Nanobody recognition of an ABC transporter ATP-binding protein

The starting design is a 119-residue nanobody set against the ATP-binding protein of a bacterial high-affinity branched-chain amino acid ABC transporter. All structures and binding outcomes here are computed predictions, not measurements.

Target: MLTVRKLDAFYGEIQTLHGIDLDVLEGEVVSVVGANAAGKTTLLNAISGTVERYGRVSFFDQDIGTLPPHAIARHGLVQVPEGRRLFPFMTVRENLELGAFAPHARAHRAESLEKVFDLMPRLRERSGQLAGSMSGGEQQMCAIGRALMAKPRAIMFDEPTLGLAPIMVDVVFKLVRSIKETGITILLVEQNVKHSLAMSDRGYVLENGHIVLSGPAADLLTDPRLKEAYLGG

Starting design: EVQLVESGGGLVQPGGSLTLSCAASGSISSFLQLAWYRQAPGKKRELVAGIIRSGRTYYMDSVKGRFTISRDNAKNSVYLQMNSLRAEDTAVYYCAALDLLYLDVHDYWGQGTLVTVSS

A model of the two together, with the target as the first chain:
């Protein structure tokens, strides 16, 4: 369970997030949607401790708001960053195995790798291939797999479909849905409002660093304010 | 916070040789991957050669047999020996070091050194 209360975040002297309140319940998929520059990446970075932030952030009843990023990651809250950040000169398998860095994850590395390959058979087929030689969509799947290797309690996705061909967008959203079905808690930041809300339990709409709408995803998908602004009609 | 500085570039005849050096301001022994990239004018930056912490090396097809990457952890340096140089090897060459921080890949880059292969 992730709880955010009155979260402010700054890049230098510029405040990017203004008093954010947000919850993600255990086993839940929650989406945060909004336009570019609404503060979506800043929200994830503030939760992960990589930007200046104030307010309260708790994870499974532990205050993580003052912890450094490495301590937050060791609590099982992991982020899949935008940009498919792999080691291009290492193989798919080598990139995946790096995700099992904590002692509890290392103890189950082989088991976790099989689960990743079951979720993403394409990575099994290419496990000996250099990561840099894969398509952008395949690299994104590998980055997600590496996060799963960490045996996370919760995963935060930062625009996992950005820049992908339409076919690969559908593949990545199907993958996120499959991860949800394993019981992992998910916070999903996406510009693709319709797809992300369709797979989510609840959602938040972020505009200019403020939450302006929230509620069950099904209700948001039919909300006139969201339809006019983001859903094409 | 590691700084990388390349040296050894210059003008060389086709068929000639150069050794590029990359000096790091700190230890390179912990980096998961060290590499040389190059960028010719108007072209995308491309991976030329790499060496991972275990010692395994990689080379792009066009340089295999002609270029050799190596590292000296005691001197905090990475080298690229370039033999049998061709006009198409003309580019700015960049040294890069990659590490994993909290499941995120961090990279460090030098400013580059120019290699010109011309008769």
């Amino acid at each position: 369970m992730l709880t955010v209360r009155k979260l402010d975040a700054f890049y230098g002297e510029i405040q990017t997030l203004h008093g954010i309140d947000l919850d993600v319940l255990e086993g839940e998929v929650v989406s945060v949607v909004g336009a570019n520059a609404a503060g979506k990446t800043t929200l994830l970075n503030a939760i992960s401790g990589t930007v200046e932030r104030y307010g309260r952030v708790s994870f499974f009843d532990q205050d993580i708001g003052t912890l450094p990023p490495h301590a937050i990651a060791r609590h099982g809250l992991v982020q899949v960053p935008e940009g498919r950040r792999l080691f291009p000169f290492m193989t798919v398998r080598e990139n995946l195995e790096l995700g099992a860095f904590a002692p509890h994850a290392r103890a189950h590395r082989a088991e976790s790798l099989e689960k990743v390959f079951d979720l993403m058979p394409r990575l099994r087929e290419r496990s000996g291939q250099l990561a840099g030689s894969m398509s952008g969509g395949e690299q994104q799947m590998c980055a997600i797999g590496r996060a799963l290797m960490a045996k996370p309690r919760a995963i935060m996705f930062d625009e996992p479909t950005l820049g992908l061909a339409p076919i690969m967008v559908d593949v990545v959203f199907k993958l996120v849905r499959s991860i949800k079905e394993t019981g992992i808690t998910i916070l999903l930041v996406e510009q693709n409002v319709k797809h992300s809300l369709a797979m989510s339990d609840r959602g938040y709409v972020l505009e200019n660093g403020h939450i302006v709408l929230s509620g069950p995803a099904a209700d948001l998908l039919t909300d006139p304010r969201l339809k006019e602004a983001y859903l094409g009609g | 916070e590691v700084q990388l500085v390349e040296s050894g570039g210059g003008l060389v005849q086709p068929g000639g040789s150069l050794t590029l050096s990359c000096a790091a301001s700190g230890s390179i022994s912990s980096f998961l991957q060290l590499a040389w990239y190059r960028q010719a004018p108007g072209k995308k930056r491309e991976l030329v050669a790499g060496i991972i912490r275990s010692g395994r090396t990689y080379y792009m097809d066009s340089v295999k047999g002609r270029f050799t990457i190596s590292r000296d952890n005691a001197k905090n340096s990475v080298y690229l020996q370039m033999n049998s140089l061709r006009a198409e090897d003309t580019a700015v060459y960049y040294c890069a070091a990659l590490d994993l921080l909290y499941l995120d890949v961090h990279d460090y880059w030098g400013q580059g050194t120019l290699v010109t292969v011309s008769s």

Residues are numbered sequentially along each chain, not by an antibody scheme. The binder gathers around a target loop bearing F87 and F89. Binder L32 in CDR1 and L98, L100 and V105 in CDR3 lie against F87, while Q33, I52 and Y58 meet F89, with Q33 hydrogen-bonded to its backbone. Binder R56 in CDR2 forms a salt bridge with target E94, and Y102 and L103 reach nearby target helices.

1. The first candidate combines L98K and D99K in CDR3, where binder L98 rests on target F87 and D99 only grazes it. The pair enhances predicted affinity and is kept. K98 touches both F87 and target P88, plausibly through its long hydrocarbon stem, but neither substitution can be credited alone.

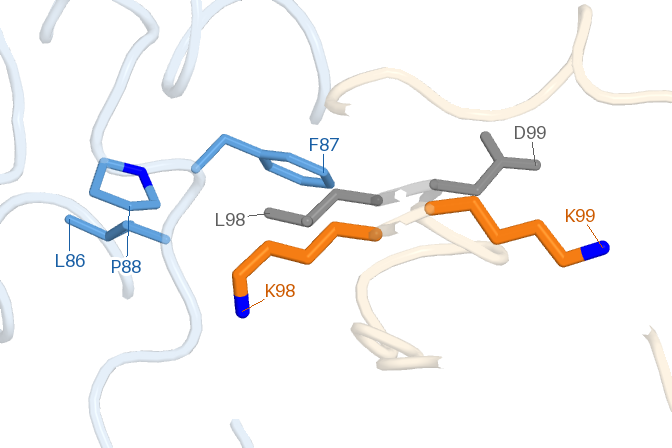
L98K and D99K, with old side chains in gray, new ones in orange, and target L86, F87 and P88 in blue. The close-ups each come from a single predicted structure, whose polar contacts are dashed; the text counts only contacts that most of the models share.

2. Y58A removes a CDR2 ring that lies against target F89. The result is a predicted affinity gain, and A58 is carried forward. Alanine still meets F89, and binder L103 regains a contact with target F101 lost in the previous step. The ring may have been more bulk than this spot comfortably holds.

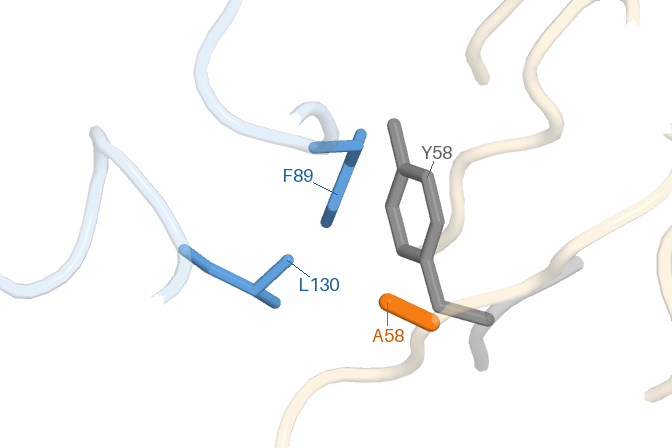
Y58A beside target F89 and L130.

3. K99V puts a branched hydrophobe in place of a lysine that merely brushes target F87. As a result, modelled affinity decreases, and K99 stays. Valine makes the same marginal contact, so the interface offers no explanation; perhaps a charged side chain suits the solvent exposure or shape of CDR3 better.

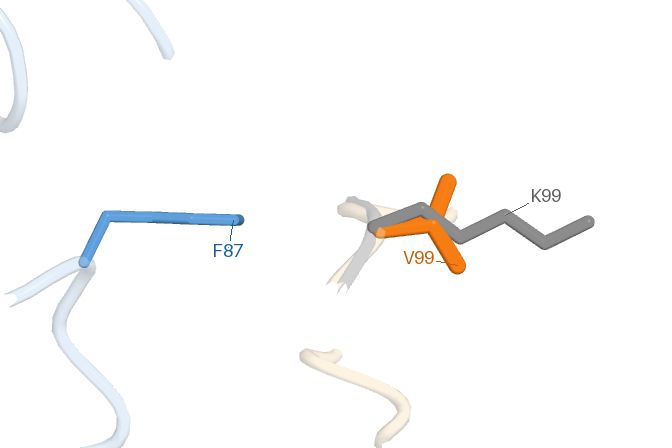
K99V near target F87.

4. A35W, Y102H and V105W come together. Binder A35 skims target F89, Y102 touches target H70, and V105 covers target R85 and F87. By the model's reckoning, this candidate binds about as well as the best design so far, which stands. H102 keeps H70, W35 engages target P88 and F89, and W105 adds target R146. Losses at binder I52, R56 and L100 may cancel the gains.

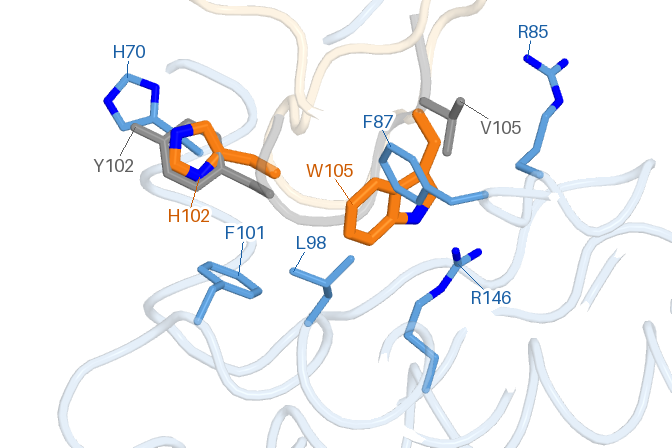
V105W and Y102H among target H70, R85, F87 and R146.

5. I52T alters a CDR2 isoleucine that sits against target F89 and M90. The prediction classes it as affinity-reducing, and it is dropped. Threonine retains F89 but loses M90, suggesting that a shorter, more polar side chain covers the methionine poorly.

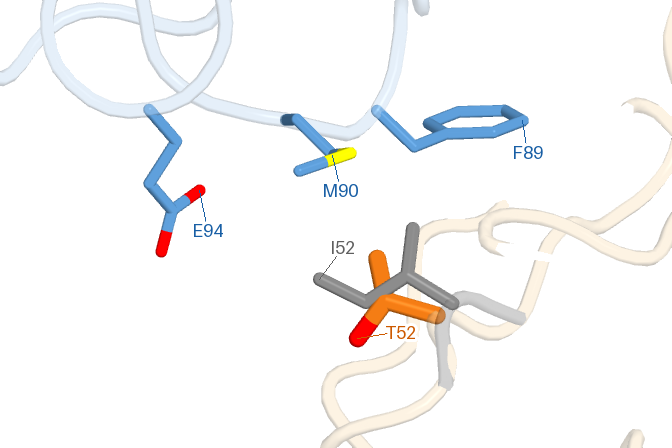
I52T with target F89, M90 and E94.

6. The next candidate carries Q33I, R53S and K98Y. Binder Q33 hydrogen-bonds to the target F89 backbone, R53 has no consistent partner, and K98 lies along target F87 and P88. These changes should make binding much weaker, and none is kept. No reliable bound arrangement emerges. Isoleucine cannot form a side-chain hydrogen bond and tyrosine may crowd the loop, but the cause is unresolved.

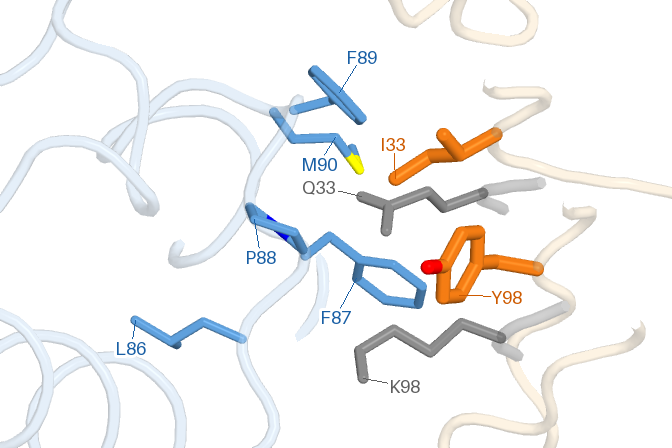
Q33I and K98Y at the target loop from L86 to M90.

7. Y102N replaces the CDR3 ring touching target H70 with a small amide. The substitution enhances predicted affinity and is retained. N102 still meets H70, while binder A35 and A58 pick up target F89 and L130, respectively. Although binder R56 loses a hydrogen bond to the F89 backbone, the smaller residue may let the binder settle more favorably.

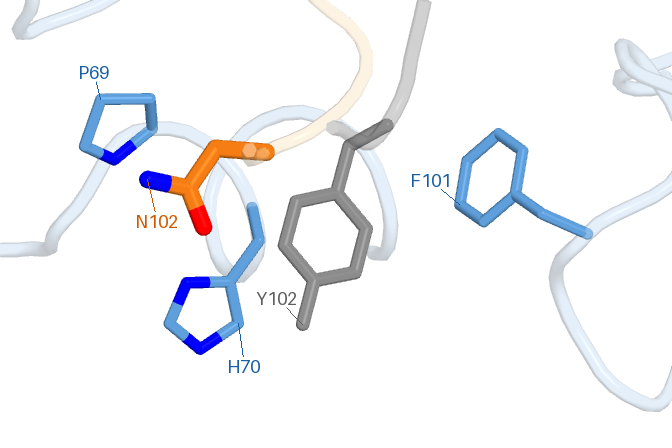
Y102N near target P69, H70 and F101.

8. K99W installs a large aromatic group where lysine hardly reaches target F87. A large predicted affinity loss follows, and lysine remains. Tryptophan engages F87 no further, and binder Q33 and A58 lose target F87 and L130. As with valine, the likely problem is a hydrophobe with little target surface to bury against.

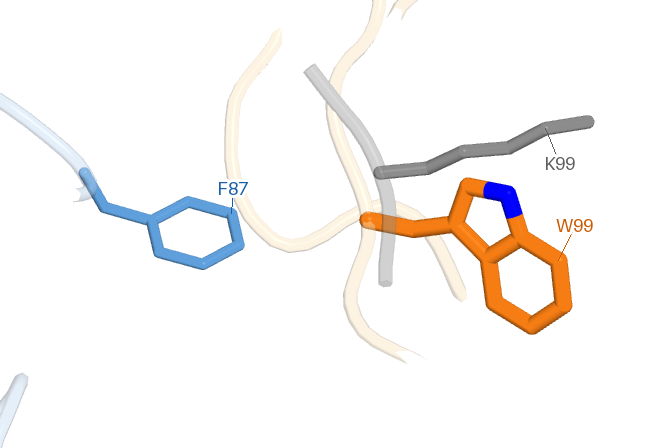
K99W beside target F87.

9. Q33W, G50L and L100K span all three CDRs. Binder Q33 contacts target F87 through F89, while G50 and L100 lightly touch F89 and F87, respectively. Computed affinity decreases sharply, and the candidate is discarded. The model cannot place it with confidence. Added bulk at positions 33 and 50 could obstruct the target loop, though L100K may also contribute.

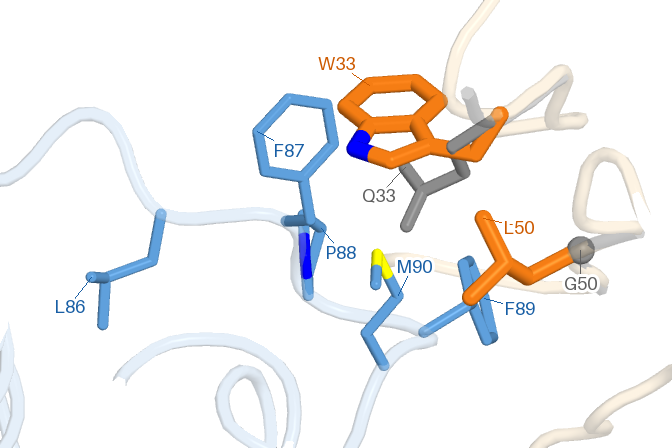
Q33W and G50L laid onto the earlier design's pose, with target L86 through M90.

10. K99E reverses the charge of the lysine at the fringe of target F87. The model rates this variant about equal to the best design so far, so K99 stays for now. Glutamate is just as peripheral, which suggests that the position accepts a long charged side chain of either sign.

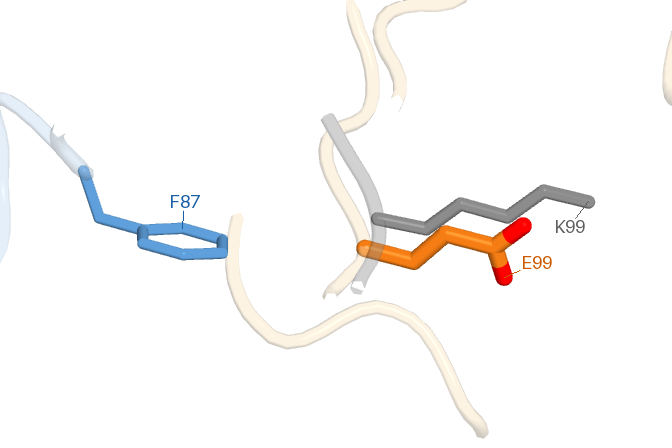
K99E next to target F87.

11. K99E is now paired with N102Y, which restores tyrosine where asparagine touches target H70. The pair is classed as strongly affinity-reducing in the prediction and is set aside. Y102 keeps H70, but binder Q33 loses target F87 and A58 loses target L130. Candidates 7 and 10 point to tyrosine as the likelier cause, possibly compounded by glutamate.

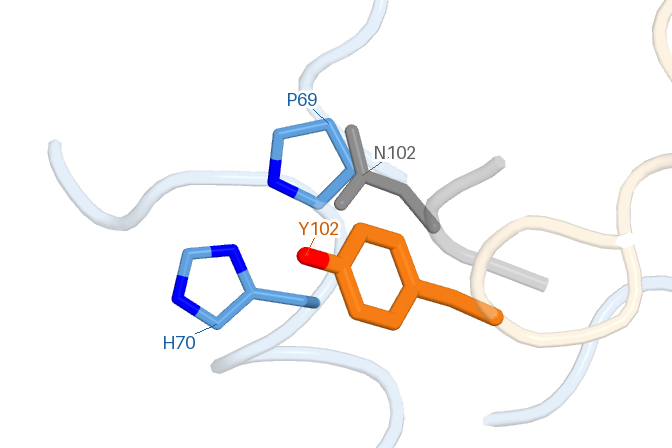
N102Y with target P69 and H70.

12. R56S shortens the CDR2 residue that forms the salt bridge with target E94. Binding is expected to become far weaker, so arginine is retained. Serine finds no lasting partner, and binder Q33, A35 and L47 each lose a contact with the target loop. The bridge probably helps seat the neighboring surface.

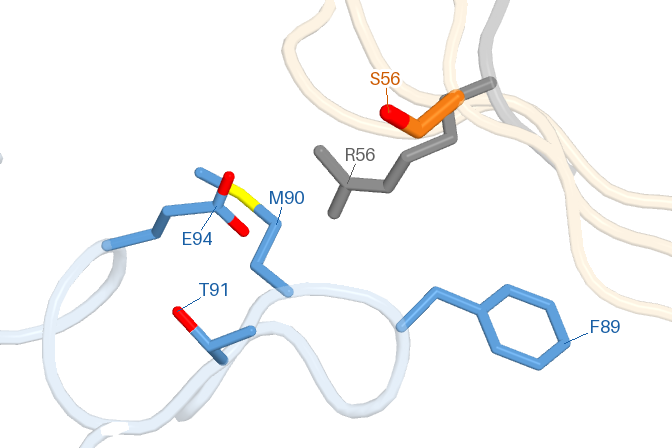
R56S facing target F89, M90, T91 and E94.

13. R56K changes the same partner of target E94 while preserving its charge. The substitution greatly reduces predicted affinity and is rejected. Lysine still forms the bridge, yet the same loop contacts disappear as with serine. Charge alone seems insufficient; arginine's reach and flat guanidinium group may set the geometry.

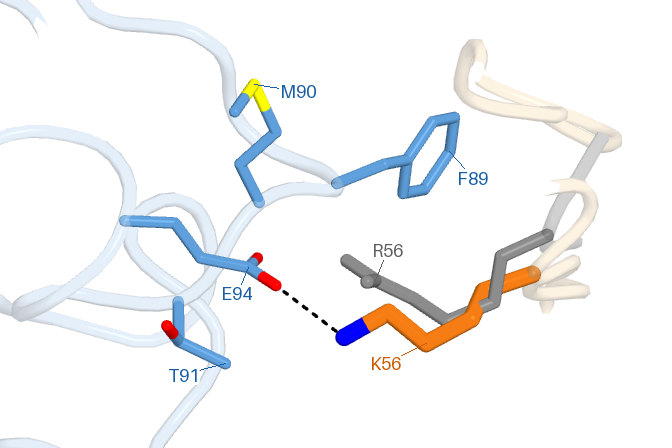
R56K facing target F89, M90, T91 and E94.

14. G50M and K98W enlarge a glycine that grazes target F89 and the lysine spanning target F87 and P88. The outcome is a steep predicted affinity loss, and neither is adopted. M50 meets F89 and W98 keeps F87, but binder positions 33, 47 and 98 all lose P88. One or both bulky groups may push the loop away.

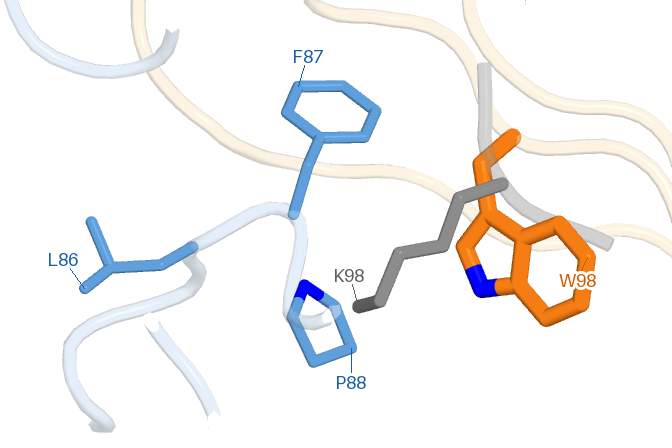
K98W against target L86, F87 and P88.

15. Q33E, K99E and L103G are combined. Binder Q33 holds target F87 through F89, K99 brushes F87, and L103 leans on target F101. As a result of these changes, predicted affinity increases, and all three are kept. E33 preserves the packing and backbone hydrogen bond, G103 has no stable contact, and binder N102 gains target P69. Glycine may relax CDR3, but its effect cannot be separated from that of the glutamates.

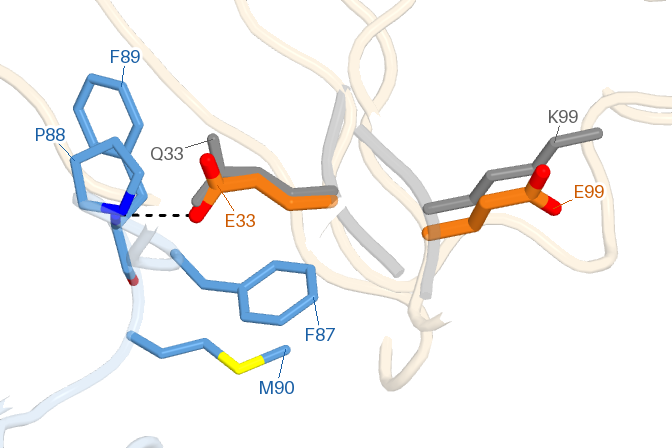
Q33E and K99E with target F87, P88, F89 and M90.

16. N102Y is tried in this new background, where asparagine touches target P69. By the model's reckoning, it binds about as well as the best design so far, and N102 stays. Tyrosine contacts both P69 and target H70 without evident benefit. Its earlier penalty apparently depends on the surrounding sequence.

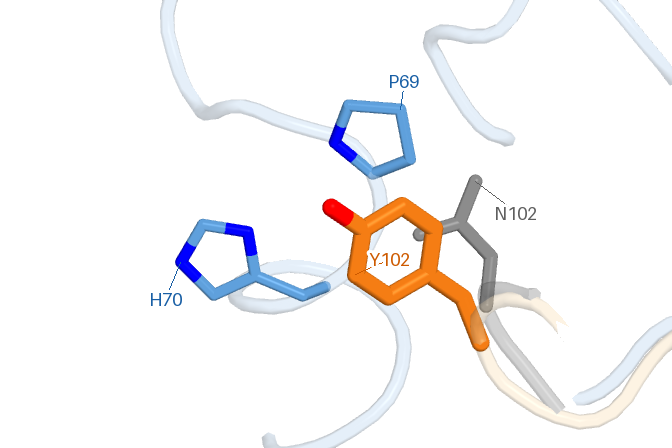
N102Y alongside target P69 and H70.

The best design overall is candidate 15, which carries Q33E, Y58A, L98K, D99E, Y102N and L103G relative to the start. It is predicted to bind far better than the starting design, with a confidently modelled interface.

Final design: EVQLVESGGGLVQPGGSLTLSCAASGSISSFLELAWYRQAPGKKRELVAGIIRSGRTAYMDSVKGRFTISRDNAKNSVYLQMNSLRAEDTAVYYCAAKELLNGDVHDYWGQGTLVTVSS

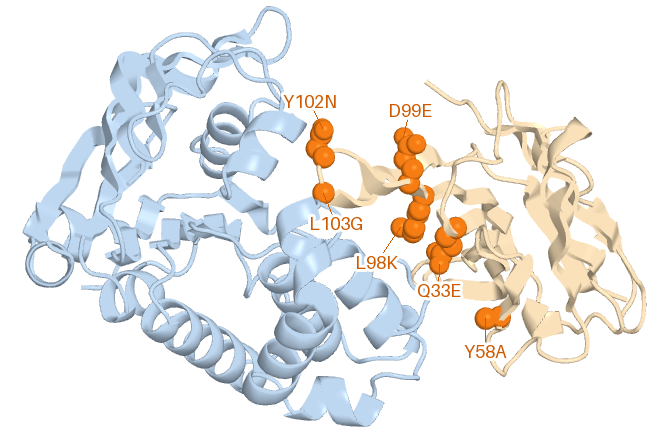
The final complex, with the target in pale blue, the binder in pale orange, and side chains that differ from the start as orange spheres.

The predictions favor a binder that closely surrounds the target loop from F87 to M90. Binder position 33 suits glutamine or glutamate, hydrogen-bonded to the target F89 backbone. Position 52 favors a hydrophobic isoleucine against target M90, position 56 arginine specifically against target E94, and position 98 accommodates a slender lysine along F87 and P88. Binder L32, L47, M60, L100 and V105 supply further nonpolar packing, and D104 pairs with target R85.

Small residues serve well at binder positions 58 and 102, although the preference at 102 depends on context, and position 99 does best with a charged side chain. The predictions discourage hydrophobes at 99, replacement of R56, and combinations that put bulky hydrophobic groups at 33, 50 or 98.